# Nanobody variants against a four helix bundle protein

The target is a four helix bundle protein from the Bacteroidota/Chlorobiota group, possibly one domain of a longer chain.

Target sequence: MKKNDLLERTFKFGVDCIKFLRNLPNYPEYKVIRFQICKSATSLEANYEESQAGSSLKDFRNKIRISLRETRETNYWLRIIKSLSDFESSELDTLLQESFELKNIFGSILNNTKDKDNNIN

The site spans helical target residues, including L6, R9, Q52, L57, F60, I109, N112 and K116, and loops at K3 to D5, G54 to S56, and I120 to N121.

Starting nanobody: EVQLVESGGGLVQAGGSLRLSCAASGFTFSGALMDWYRQAPGKQRVVVASILLSGNATYSNSVKGRFTISRDNAKNTVYLQMNSLKPEDTAVYYCAALAISSYSPAKTYWGQGTQVTVSS

Numbering is sequential along each chain rather than by an antibody scheme. All structures here, and every gain, loss or tie, are computed rather than measured.

## L53M

L53M, in the binder's CDR2, scores far above the start and becomes the running best. Leucine only grazes target Q52 and F60, whereas methionine packs against both, probably because its longer, flexible chain reaches farther. Binder L52 also gains contact with target G54 and F60, and binder S102 with target R9.

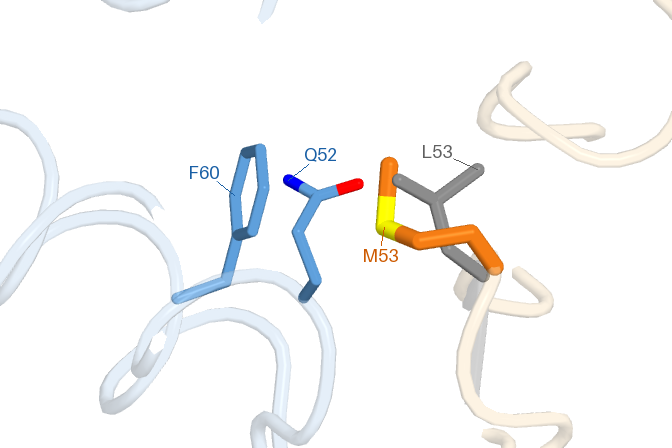
L53M beside target Q52 and F60, with the old side chain gray, the new one orange and target residues blue. The close-ups each come from a single predicted structure, whose polar contacts are dashed; only those that persist from model to model count as bonds in the text.

## T58D

T58D in CDR2 scores above the running best and is kept. Threonine rests against target I120 and N121. Aspartate retains both, adds target S56 and hydrogen bonds to the backbone of target L57, a role that suits a short carboxylate. Next door, binder Y59 gains a backbone-to-backbone hydrogen bond with target N121.

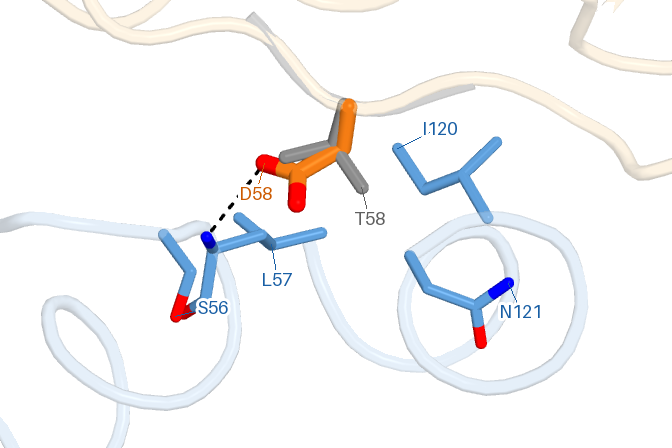
T58D with target S56, L57, I120 and N121.

## D58R

With D58R, the mutant scores far below the running best, so aspartate stays. Arginine packs against the same residues but bonds to the backbone of target N121 instead of L57. Binder V47 loses target K116, and binder L52 loses target G54 and F60. The long, positive side chain may disturb the surrounding fit.

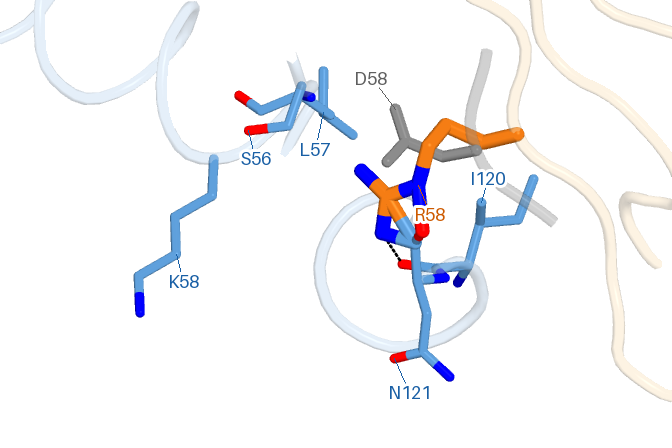
D58R with target S56, L57, K58, I120 and N121.

## L98K/P105D

The CDR3 pair L98K/P105D scores far below the running best and is dropped. Lysine keeps leucine's contact with target N112 and adds a hydrogen bond to its backbone. Binder P105 skims target I105 and S108, and aspartate skims only S108. The pose shifts, separating binder L33 from target F60 and breaking the salt bridge from binder D35 to target K116. Either new charge could be responsible.

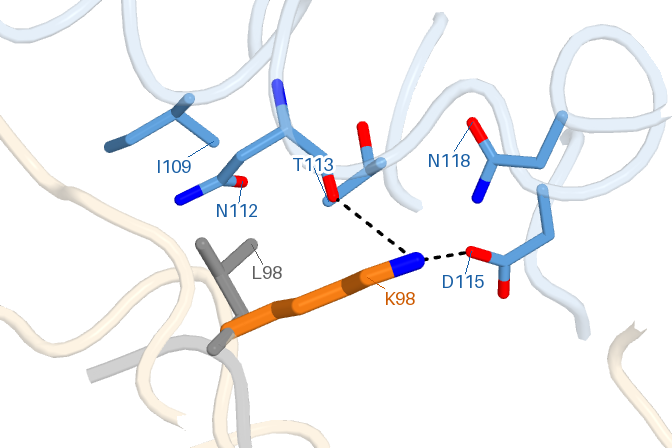
L98K with target I109, N112, T113, D115 and N118.

## S54N

S54N scores level with the running best, and serine is retained. Both small polar residues lie against target A53 and hydrogen bond to the backbone of target G54, apparently doing the same job in CDR2. Binder S102 and Y103 lose packing with target N4 at no evident cost.

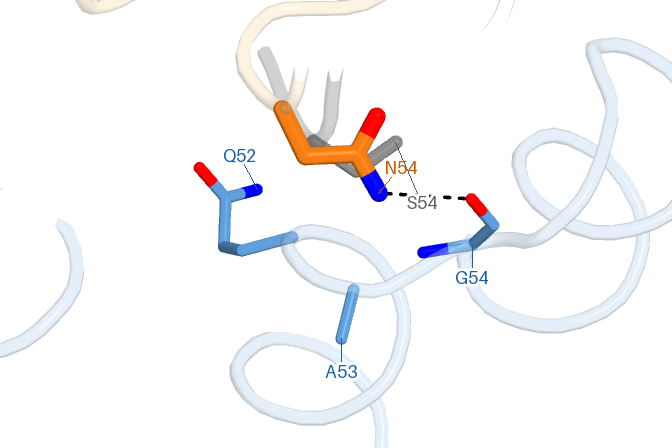
S54N with target Q52, A53 and G54.

## S104N

S104N in CDR3 makes no appreciable difference and is not kept. Serine and asparagine each just brush target I105, so there seems little to gain or lose.

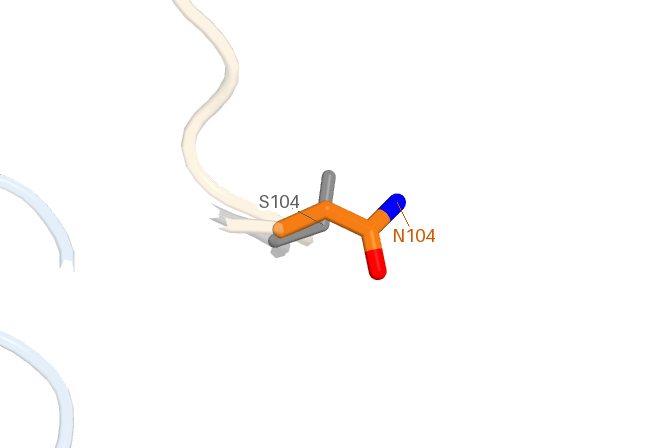
S104N, with no target residue near enough to draw.

## L33N/I100L

Together, L33N/I100L score far below the running best, and neither is carried forward. In CDR3, leucine preserves isoleucine's contact with target I109 and adds Y48. In CDR1, asparagine hardly reaches target F60, where leucine packs. Binder S102 and Y103 also lose packing around target N4 and D5. Placing a polar amide beside the aromatic ring is a plausible cause, though neither change is tested alone.

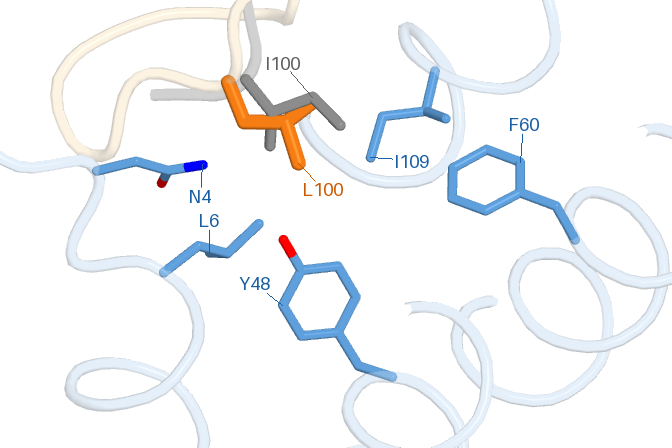
I100L with target N4, L6, Y48, F60 and I109.

## L52E/Y103H

The L52E/Y103H mutant scores far below the running best and is set aside. Beforehand, binder L52 sits against target G54, S56, L57 and F60, while binder Y103 in CDR3 packs and hydrogen bonds with target N4. The mutant cannot be placed reliably, so its contacts are unknown. A carboxylate would be expected to suit leucine's partly hydrophobic site poorly, but the histidine may also contribute.

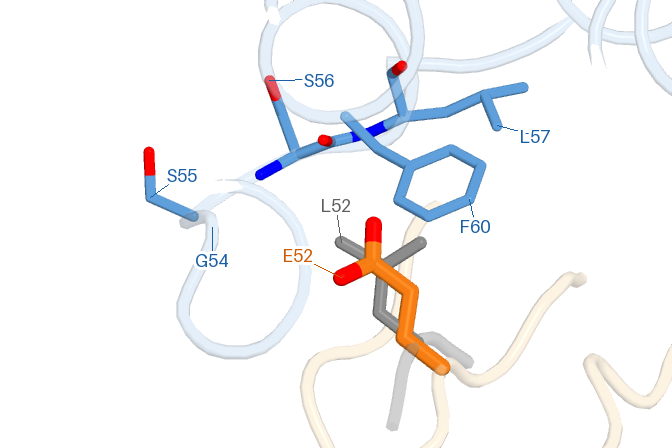
L52E with target G54, S55, S56, L57 and F60.

## G31H/L33I

G31H/L33I, both in CDR1, scores above the running best, and both changes are carried forward. Glycine has no stable target contact, while histidine lightly touches target K3 and D5. Isoleucine packs against target F60 as leucine does. These small differences do not clearly explain the gain.

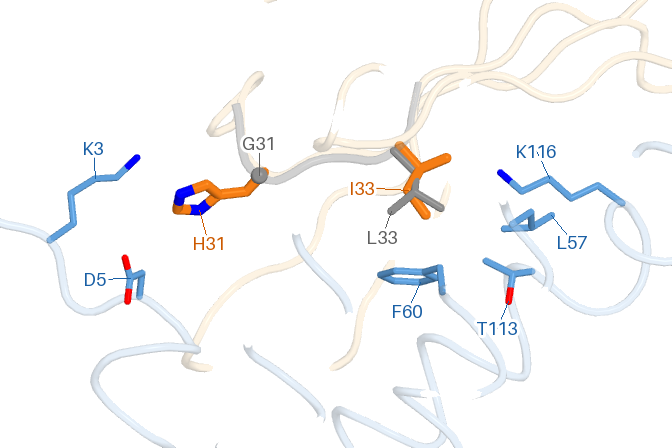
G31H/L33I with target K3, D5, L57, F60, T113 and K116.

## S102A

S102A in CDR3 roughly ties with the running best and is not adopted. Alanine gives up serine's hydrogen bond to the backbone of target N4 and its packing with L6. Contact with target D5 and the backbone hydrogen bond to target R9 remain, suggesting that the hydroxyl is dispensable.

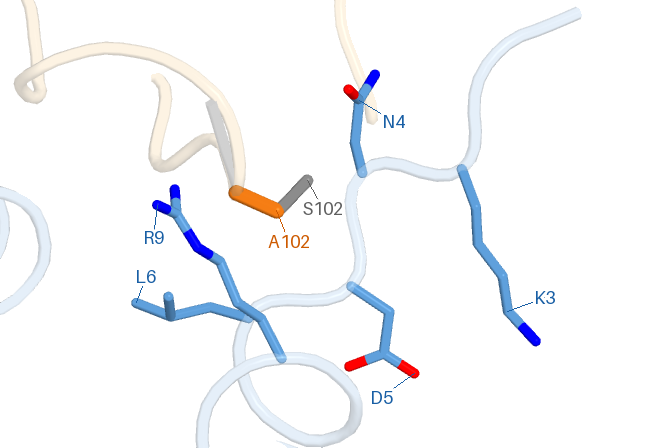
S102A with target K3, N4, D5, L6 and R9.

## S102A/S104E

S102A/S104E also scores about even, leaving the running best unchanged. Alanine again lacks serine's bond to target N4, but packs with N4 and D5 and keeps the backbone bond to R9. Glutamate, like serine, only grazes target I105. A charge seems tolerable at this edge of the interface.

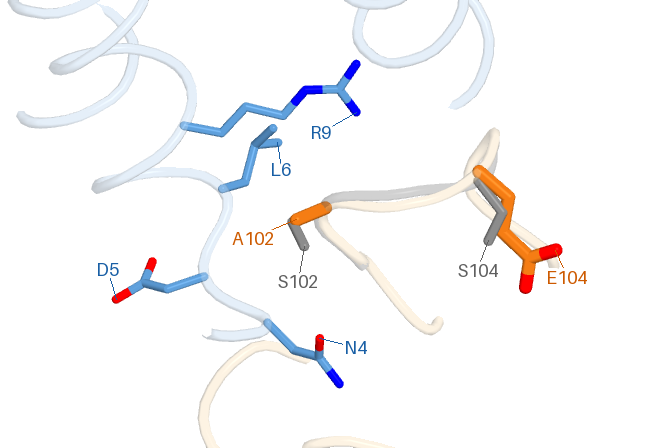
S102A/S104E with target N4, D5, L6 and R9.

## L52G

L52G scores far below the running best, so leucine stays. Glycine holds none of leucine's contacts with target G54, S56, L57 and F60, and binder N56 loses its hydrogen bond to the backbone of target G54. This single change suggests that leucine both fills the site and supports the neighbouring part of CDR2.

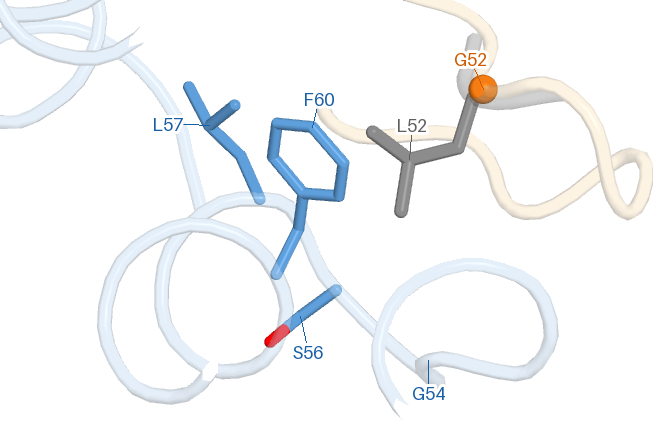
L52G with target G54, S56, L57 and F60.

## S54R/Y59S

The CDR2 changes S54R/Y59S put the mutant far below the running best and are discarded. Arginine contacts target Q52 in place of serine's packing with A53 and bond to G54. At binder position 59, the backbone bond with target N121 gives way to faint contact with I120 and N121. Binder L52 loses target G54 and F60, and binder M53 loses target Q52. The loop appears unsettled, by either change or both.

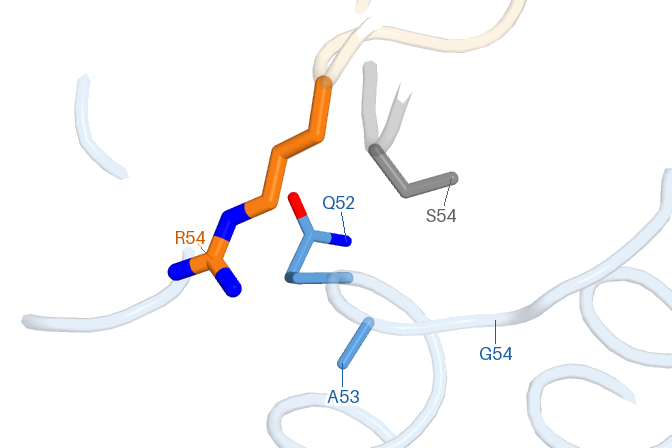
S54R with target Q52, A53 and G54.

## M53T

M53T scores below the running best and is not kept. Methionine packs against target Q52 and F60, whereas threonine just skims Q52. Binder L52 also loses target G54. As with the original leucine, a shorter, branched side chain seems to lack the reach.

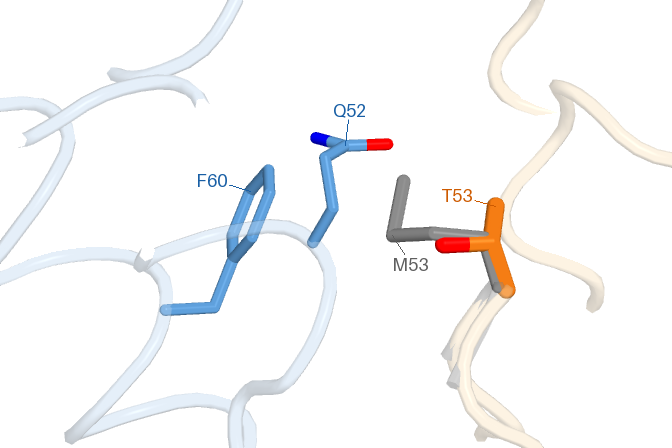
M53T with target Q52 and F60.

## H31G/S101G

H31G/S101G scores on a par with the running best, which stands. Removing histidine removes its light contact with target K3 and D5, while CDR3 position 101 brushes target I105 as either residue. This hints that I33 matters more than H31 in the earlier gain, although the second change prevents a clean comparison.

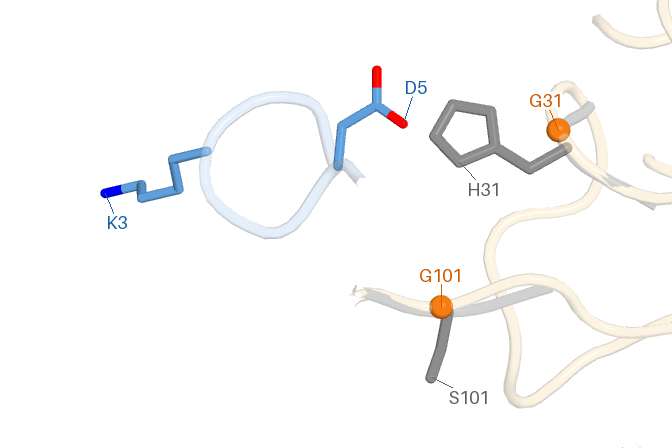
H31G/S101G with target K3 and D5.

## T28D

T28D in CDR1 is about neutral and is not adopted. Threonine has no lasting target contact, while aspartate packs against target N4 and hydrogen bonds to its backbone. The added contacts bring no evident benefit, perhaps because this terminal loop is flexible and exposed to water.

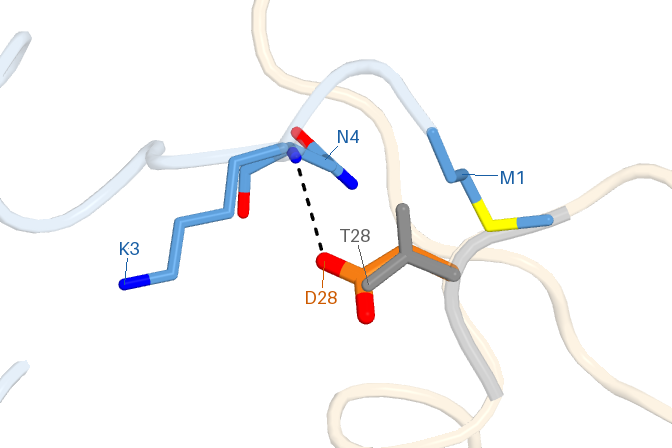
T28D with target M1, K3 and N4.

## S54G/S104A

S54G/S104A scores level with the running best and is not carried forward. Glycine loses serine's packing with target A53 and bond to G54, and only grazes Q52. Alanine, like serine, lightly touches target I105, and binder S102 gains packing with target R9. The contacts of binder S54 appear dispensable, unless that gain offsets their loss.

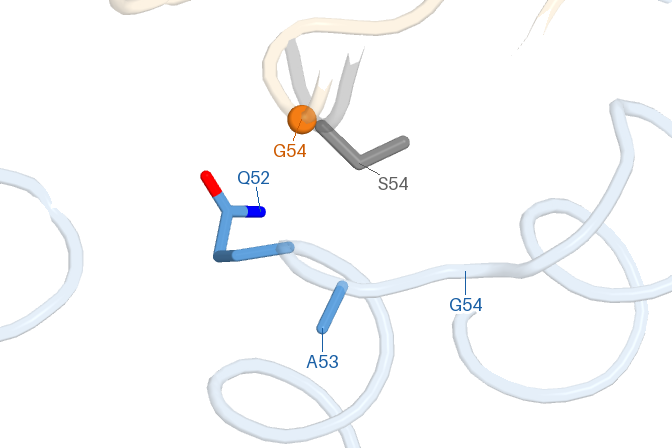
S54G with target Q52, A53 and G54.

## G31H/L33I/L53M/T58D

The best design overall carries G31H/L33I/L53M/T58D. It scores far above the start, and its interface is predicted with confidence.

Final sequence: EVQLVESGGGLVQAGGSLRLSCAASGFTFSHAIMDWYRQAPGKQRVVVASILMSGNADYSNSVKGRFTISRDNAKNTVYLQMNSLKPEDTAVYYCAALAISSYSPAKTYWGQGTQVTVSS

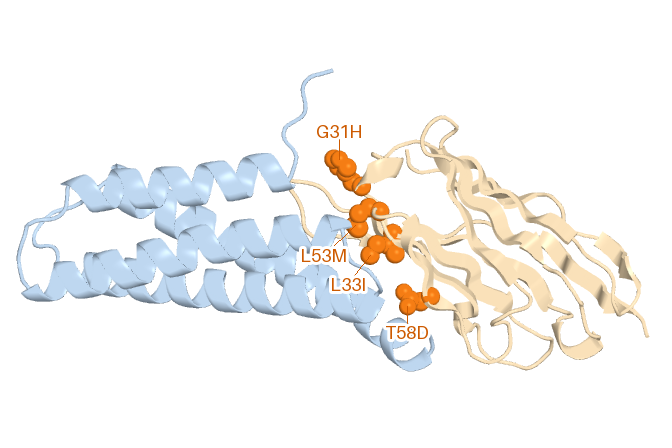
The whole final complex, with the target pale blue, the binder pale orange and the side chains of G31H/L33I/L53M/T58D as orange spheres.

The predictions favor hydrophobic side chains around target F60: leucine at binder position 52, a long, flexible methionine at 53, and an aliphatic residue such as isoleucine at 33. At binder position 58 they favor aspartate, which bonds to the backbone of target L57 while binder Y59 pairs with the backbone of target N121.

The modelled interface also includes the salt bridge from binder D35 to target K116, and packing of binder V47 with target K116 and I120. Binder L98, I100, A106 and T108 line the target helix at S108, I109 and N112. None of these binder positions is varied alone, so their preferences are less certain. Binder positions 28, 31, 101, 102 and 104 tolerate the changes tried, and 54 accepts serine, asparagine or glycine.

The predictions disfavor glycine at binder position 52, threonine at 53 and arginine at 58. Paired changes also suggest caution with charge at 52, 98 or 105, a polar residue at 33, and arginine at 54 alongside serine at 59. Overall, they favor preserving the packing around target F60 over adding hydrogen bonds at the rim.